# Designing a nanobody against CutA

The target, divalent-cation tolerance protein CutA: MTVQDLVVVYATFPDKDLAREVGRAAVEARLAACVNILPMAFSIYAWEGEVHDADETVAIFKTRTVQVDALMAEIIRLHPYDVPGMVALPVVAAPENYADWIRFETGAPFPPPPPVEEPPED

The starting nanobody: QVQLVESGGGLVQAGGSLRLSCAASGFTFSITIMRWYRQAPGKEREWVAAINLKSGSTYYADSVKGRFTISRDNAKNTVYLQMNSLKPEDTAVYYCNVLTGRGPGRGEQYWGQGTQVTVSA

Folding the sequences together gives this model.
Amino acid sequence: MTVQDLVVVYATFPDKDLAREVGRAAVEARLAACVNILPMAFSIYAWEGEVHDADETVAIFKTRTVQVDALMAEIIRLHPYDVPGMVALPVVAAPENYADWIRFETGAPFPPPPPVEEPPED
Amino acid sequence: QVQLVESGGGLVQAGGSLRLSCAASGFTFSITIMRWYRQAPGKEREWVAAINLKSGSTYYADSVKGRFTISRDNAKNTVYLQMNSLKPEDTAVYYCNVLTGRGPGRGEQYWGQGTQVTVSA
Repeated sequence: MTVQDLVVVYATFPDKDLAREVGRAAVEARLAACVNILPMAFSIYAWEGEVHDADETVAIFKTRTVQVDALMAEIIRLHPYDVPGMVALPVVAAPENYADWIRFETGAPFPPPPPVEEPPED
Repeated sequence: QVQLVESGGGLVQAGGSLRLSCAASGFTFSITIMRWYRQAPGKEREWVAAINLKSGSTYYADSVKGRFTISRDNAKNTVYLQMNSLKPEDTAVYYCNVLTGRGPGRGEQYWGQGTQVTVSA
């Protein structure tokens, strides 16, 4: 079964409190099925000709491809940075039941209808 | 130069109300998020409420939802925390916190000195 309809959005936040609130908002709005929050990351990045260090929080959102634009727009709307760090990454594989759960929790009209049984003979 | 000044703390009976203020001054970058934290004796500082000053969105810890309201006065760079139905468990020093936003990781975080809230039974 293909999972080309699934995407992970990887985003960084200044701390775990903000990541948790943005993550909760995204899940409540069904823009993501879940968010995994890694409370400590050391970020090293270039900006304005210098290399900087920061302590950040990573949030990993799991969703359907069709939700990515809306999810990223909501994260941007709630984010303090004028250049919020985030990327969308394709999912190359997932267990079928986990993929179906992501689809269901983000508003897909699933599960599929049960197989149609042939009418009983009289 | 950069200042966060909290005010409005005090002693109140359970069931009562208080309104905290946090005024920000001296910032050269846009403040994007203002937050309230609290710290009770012997406990870690905990997040209470936040307001995004660009979008107007507000967020609350579960322990205060429905009782506390964060709001802002755009003209004054001031946020308020209206605290209703106060409980003895809300007793803490309340701290204002601001986040600024510039670049992909240059957000800076600033703290005020705190204001004491004491809720008596």

The site on CutA combines acidic residues (D15, D17, D82), hydrophobic surfaces (L18, L78, P80; Y45, W47, V83) and exposed backbone. The binder meets it with its three binding loops, CDR1 to CDR3, and part of its framework. Numbering is sequential along each chain and follows no antibody scheme.

All structures and outcomes here are computed predictions, untested by experiment. Each variant is made from, and compared with, the reference, the best design so far. Changed positions always belong to the binder.

## Variant 1

Do I to R at position 33, S to R at 57 and Y to F at 59 make the binder less effective?

Prediction: Yes, it is expected to bind less well. In the reference, I33 rests against target L18 and P80, S57 hydrogen-bonds to target R77, and Y59 covers target E21 and L78. The variant cannot be placed reliably. Arginine may suit neither the hydrophobic patch nor a positively charged neighbour.

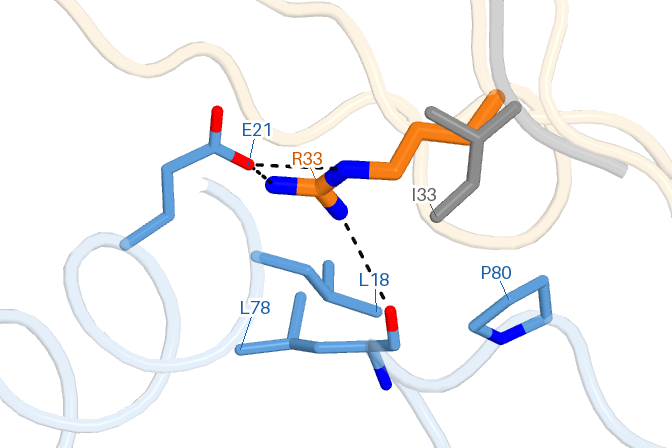
I to R at position 33, with the old side chain gray, the new one orange, and target L18, E21, L78 and P80 blue. Only one of the repeated predictions is pictured each time, with dashes for its possible hydrogen bonds; only those that persist from model to model count as bonds in the text.

## Variant 2

Is binding diminished with S to R at position 30 and P to M at 104?

Prediction: No; modelled binding is enhanced, and this becomes the reference. Where serine has no steady partner, R30 in CDR1 forms a salt bridge with target D82. M104 in CDR3 keeps proline's contacts with target W47 and V83 but loses Y45. The new charge pair is a plausible cause, though neither change is tested alone.

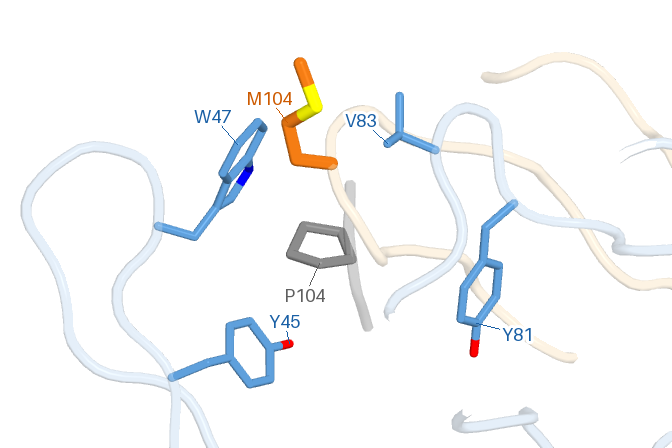
P to M at position 104, with target Y45, W47 and V83.

## Variant 3

Is there any binding benefit from I to M at position 33, L to I at 99 and G to A at 101?

Prediction: Yes, a predicted benefit, and all three are carried forward. Their contacts do not explain it: position 33 still meets target L18 and P80, 99 meets target P14 and P80, and 101 only grazes the surface. Elsewhere, binder K54 trades a hydrogen bond to the backbone of target I76 for one to Y81.

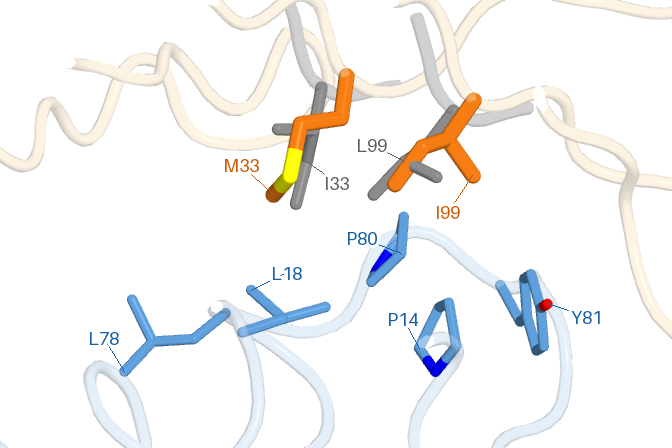
I to M at position 33 and L to I at 99, with target P14, L18 and P80.

## Variant 4

Do M to W at position 33, T to V at 100 and G to P at 105 render the binder less effective?

Prediction: Yes, less effective in the model. W33 adds packing and a hydrogen bond with target L78, P105 leans on target W47, and V100 loses a faint contact with target Y81. However, binder K54 and S57 lose hydrogen bonds and Y59 loses packing, suggesting that bulky tryptophan displaces CDR2.

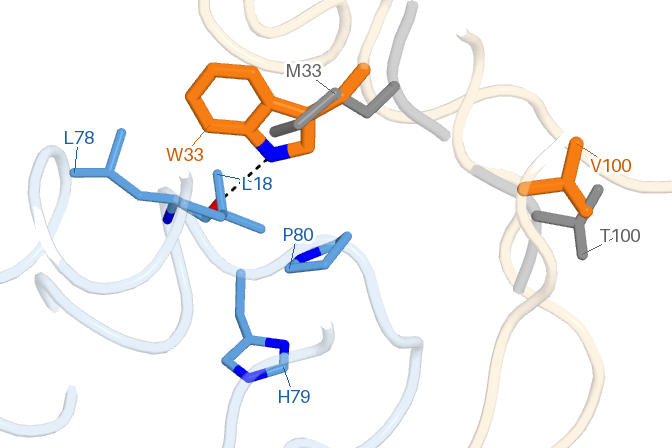
M to W at position 33 and T to V at 100, with target L18, L78 and P80.

## Variant 5

Is binding diminished with T to R at position 32, N to D at 52 and G to Q at 103?

Prediction: Yes, computed binding is greatly diminished, and no dependable pose emerges. In the reference, T32 and N52 hydrogen-bond to target backbone, while the backbone of G103 bonds to target D82. Larger or charged replacements may disrupt these close fits.

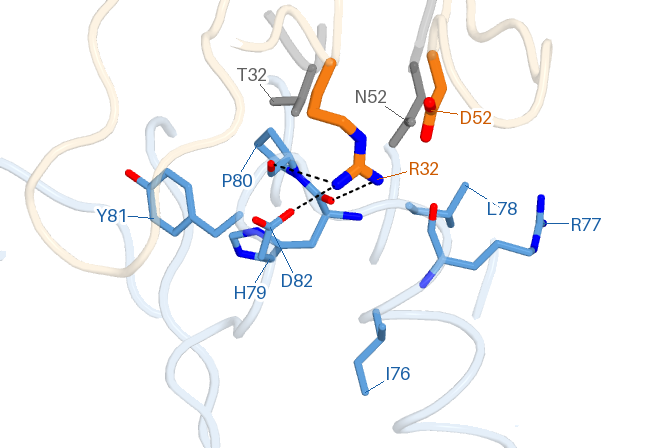
T to R at position 32 and N to D at 52, with target R77, L78 and P80.

## Variant 6

Does any benefit come from Y to F at position 59, M to G at 104 and G to A at 105?

Prediction: Yes, binding is expected to improve, making this the reference. F59 gives up tyrosine's hydrogen bond to target L78 but lies against both L78 and E21. G104 exchanges side-chain packing for backbone-to-backbone hydrogen bonds with target D82 and V83, and A105 bonds likewise to V83. Flexible glycine probably lets the two main chains pair.

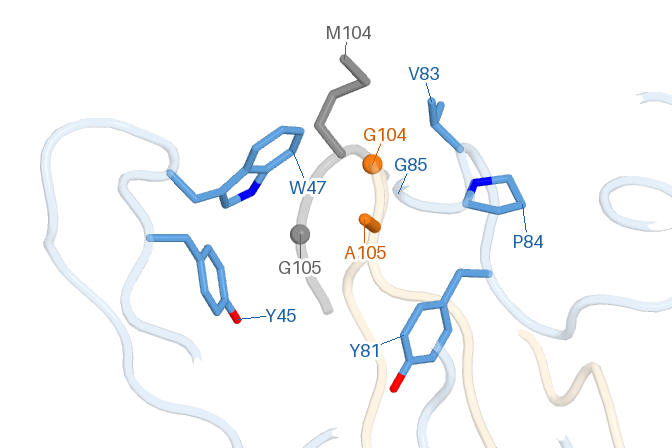
M to G at position 104 and G to A at 105, with target Y45, W47 and V83.

## Variant 7

Do S to G at position 55 and F to Y at 59 make the binder less effective?

Prediction: Yes, far less effective as modelled, with no trustworthy pose. In the reference, S55 only brushes target R77 and L78, and F59 meets target E21 and L78. Because earlier references tolerate Y59, suspicion falls on glycine loosening CDR2, but the contacts cannot settle this.

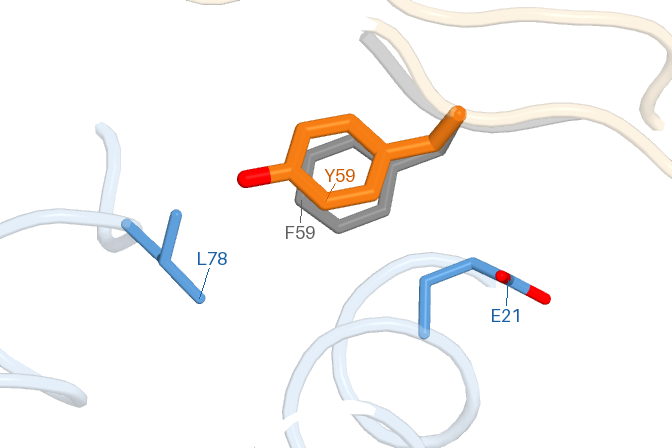
F to Y at position 59, with the variant laid onto the reference pose beside target E21 and L78.

## Variant 8

Is binding diminished with R to S at position 35, R to Y at 102 and G to F at 103?

Prediction: Yes, predicted binding falls sharply. S35 loses the salt bridge to target D15, and binder Y37 lets go of target D17. F103 settles against target W47 and V83 but forfeits the bond to D82, while position 102 remains marginal. Added packing apparently cannot replace these polar anchors.

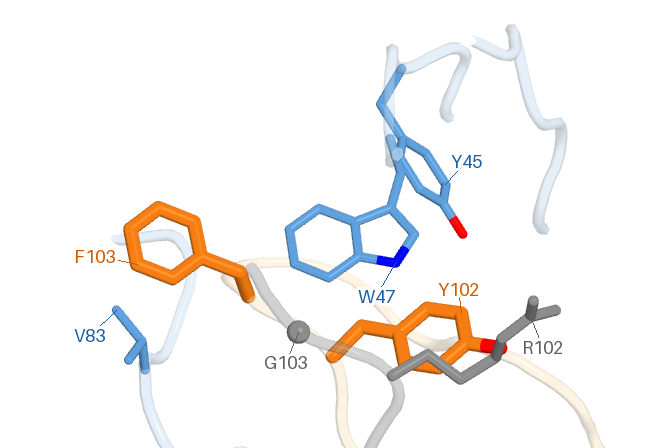
G to F at position 103 and R to Y at 102, with the reference laid onto the new pose beside target Y45, W47 and V83.

## Variant 9

Is there any benefit from R to Y at position 30, R to F at 106 and Q to M at 109?

Prediction: None; together they are a large predicted liability. Y30 loses the salt bridge to target D82, F106 keeps target Y45 but loses W47, and M109 replaces a hydrogen bond to target D15 with packing. The acidic residues seem to need charged or strongly polar partners.

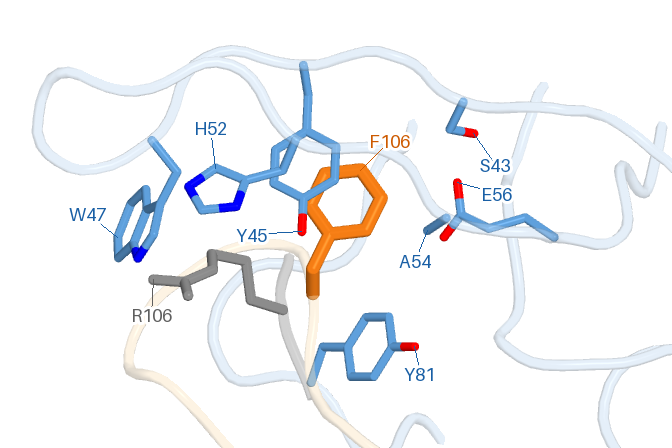
R to F at position 106, with target Y45, W47, E56 and Y81.

## Variant 10

Do N to S at position 52 and A to R at 101 render the binder less effective?

Prediction: Yes, it is expected to be much less effective, and its placement is uncertain. Serine may be too short to reach the backbone of target L78 as N52 does. Arginine may crowd target P80, Y81 and D82, which A101 merely skims.

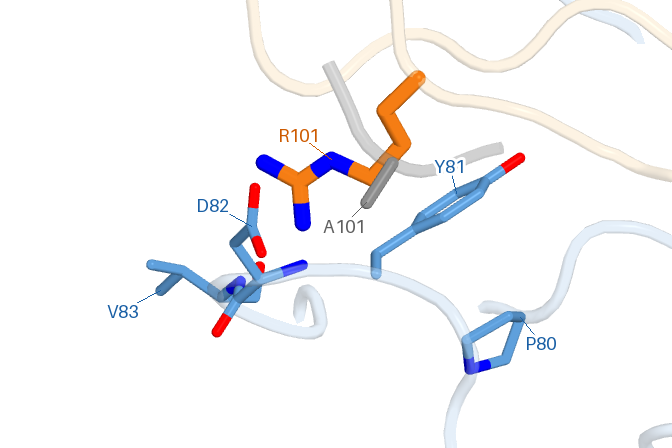
A to R at position 101, with the variant laid onto the reference pose beside target P80, Y81 and D82.

## Variant 11

Is binding diminished with N to D at position 52, K to N at 54 and F to W at 59?

Prediction: Yes, severely in the model, which finds no convincing pose. In the reference, N52 and K54 donate hydrogen bonds to the backbone of target I76, L78, H79 and Y81. Aspartate cannot donate in this way, and asparagine lacks lysine's reach. W59 might also fit poorly against target E21 and L78.

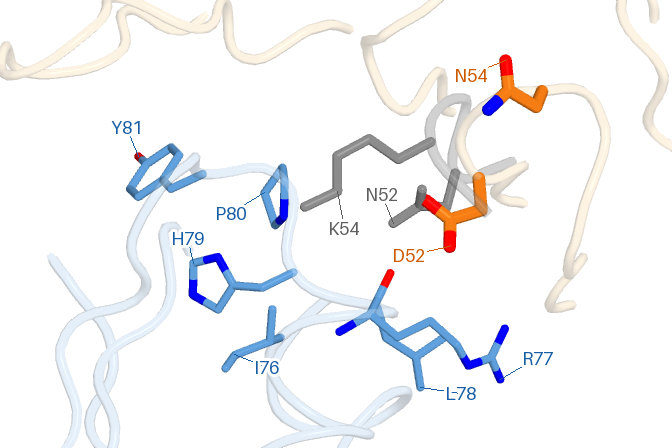
K to N at position 54 and N to D at 52, with the variant laid onto the reference pose beside target I76 through Y81.

## Variant 12

Does binding benefit from N to L at position 52, I to L at 99 and G to H at 107?

Prediction: No, the computed penalty is large. L52 touches target L78 and P80 without asparagine's hydrogen bond. L99 adds contact with target P14, and H107 gains bonds to target P14 and Y81. Yet binder T32, K54 and G103 lose hydrogen bonds, suggesting a disturbed central fit.

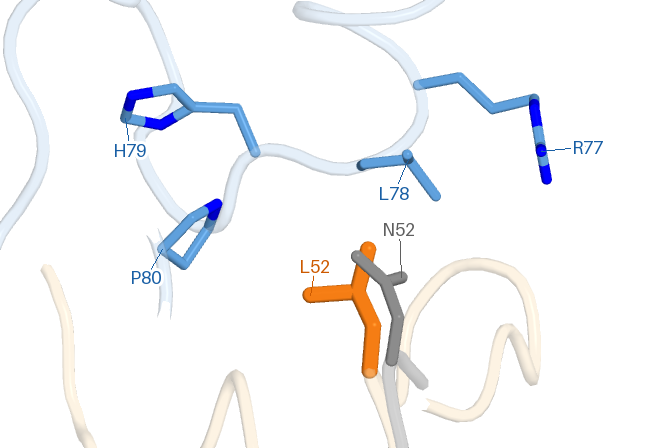
N to L at position 52, with target R77 through P80.

## Variant 13

Do N to F at position 52 and G to N at 103 make the binder less effective?

Prediction: Yes, far weaker binding is expected. N103 preserves the backbone bond to target D82, but F52 swaps its hydrogen bond for packing against target L18 and L78. Binder K54 also loses target H79 and Y81. Position 52 again appears to need a compact amide.

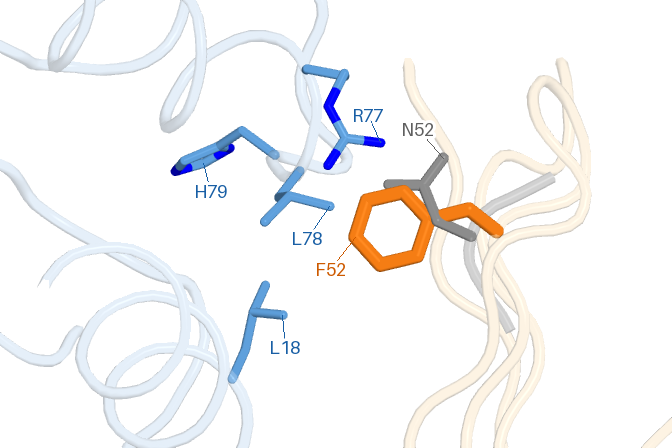
N to F at position 52, with target L18 and L78.

## Variant 14

Is binding diminished with R to K at position 102, G to D at 103 and G to D at 107?

Prediction: Yes, modelled binding is diminished. K102 gains a salt bridge to target E56, and D107 a hydrogen bond to target Y81. However, positions 103 to 105 lose their bonds to target D82 and V83, perhaps because D103 repels that nearby aspartate.

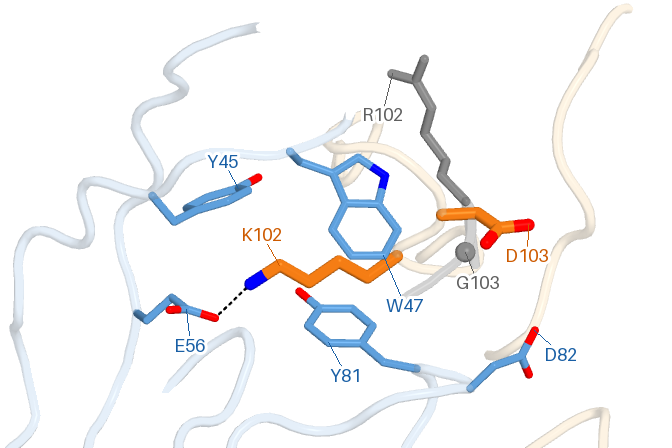
G to D at position 103 and R to K at 102, with target Y45, E56 and D82.

## Variant 15

Is there any benefit from M to F at position 33 and G to L at 104?

Prediction: None; the pair is a predicted liability. F33 retains target L18 and P80. L104 adds packing with target W47 and V83 and keeps the backbone bond to V83, but both it and binder G103 lose their bonds to target D82, the likelier cost.

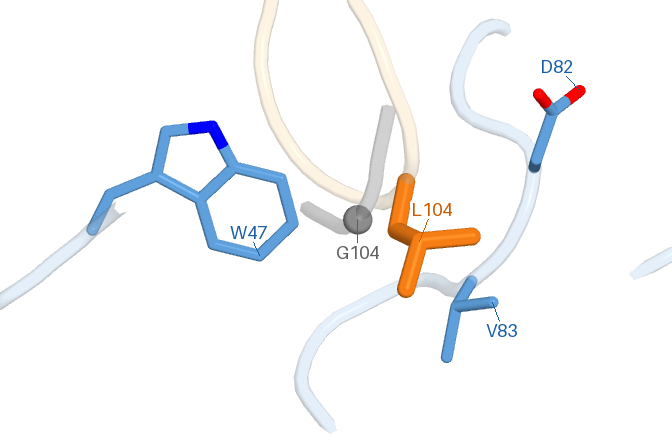
G to L at position 104, with target W47, D82 and V83.

## Variant 16

Do F to H at position 59, A to V at 105 and R to I at 106 render the binder less effective?

Prediction: Yes, computed binding is weaker. H59 loses target L78, and binder S57 loses target R77. V105 trades its backbone bond to target V83 for packing, while I106 retains target Y45 and W47. Histidine's polarity or valine's branching could be responsible.

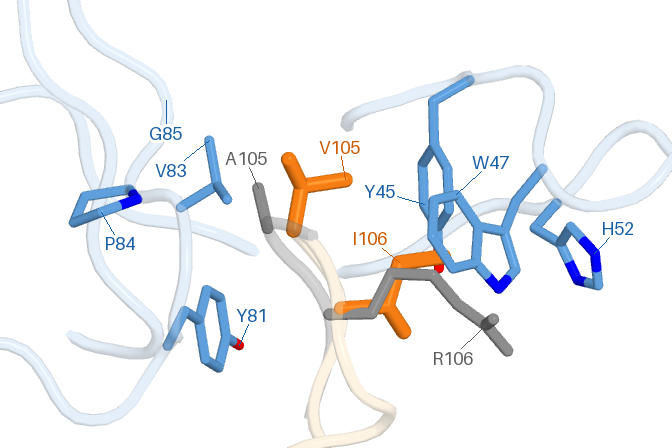
R to I at position 106 and A to V at 105, with target Y45, W47 and V83.

## Variant 17

Is binding diminished with R to K at both positions 30 and 35?

Prediction: Yes, predicted binding is greatly diminished. The salt bridges to target D82 and D15 both survive, but binder Y37 loses target D17 and binder I99 shifts from target P80 to P14. Charge alone seems insufficient; arginine's longer reach and flat tip may help position its neighbours.

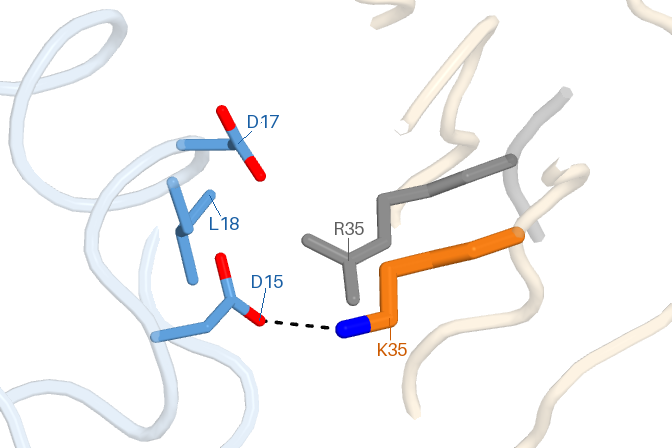
R to K at position 35, with target D15, D17 and L18.

## What the target wants

Variant 6 is the best overall and is predicted to bind far better than the start. It carries the changes from variants 2, 3 and 6, leaving R30, M33, F59, I99, A101, G104 and A105.

Its sequence: QVQLVESGGGLVQAGGSLRLSCAASGFTFRITMMRWYRQAPGKEREWVAAINLKSGSTFYADSVKGRFTISRDNAKNTVYLQMNSLKPEDTAVYYCNVITARGGARGEQYWGQGTQVTVSA

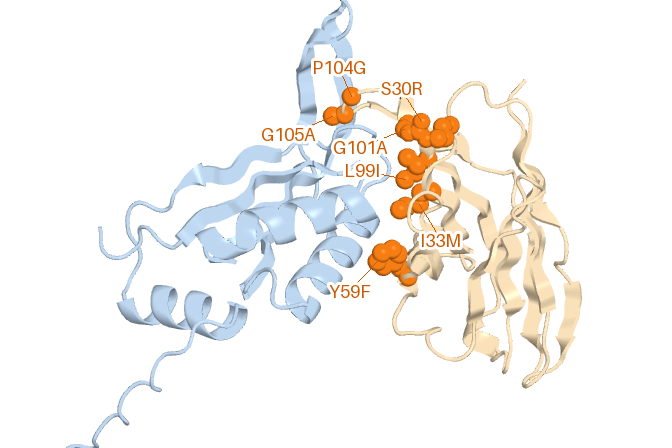
The final complex, with the target pale blue, the binder pale orange and side chains that differ from the start as orange spheres.

Because changes come in groups, individual preferences are inferences. The predictions favor arginines at binder positions 30 and 35, facing target D82 and D15, supported by hydrogen bonds from binder Y37 and Q109. They favor binder T32, N52 and K54 as donors to exposed target backbone, and hydrophobic M33, F59 and I99 over target L18, L78 and P80. In CDR3, they favor small residues at 103 to 105, whose backbone can approach target D82 and V83, followed by R106 against target Y45 and W47.

They disfavor variants that replace N52, put arginine or tryptophan at 33, enlarge positions 103 to 105, or turn both anchoring arginines into lysine. Above all, they argue against gaining hydrophobic contact at the expense of hydrogen bonds along the target stretch from L78 to V83.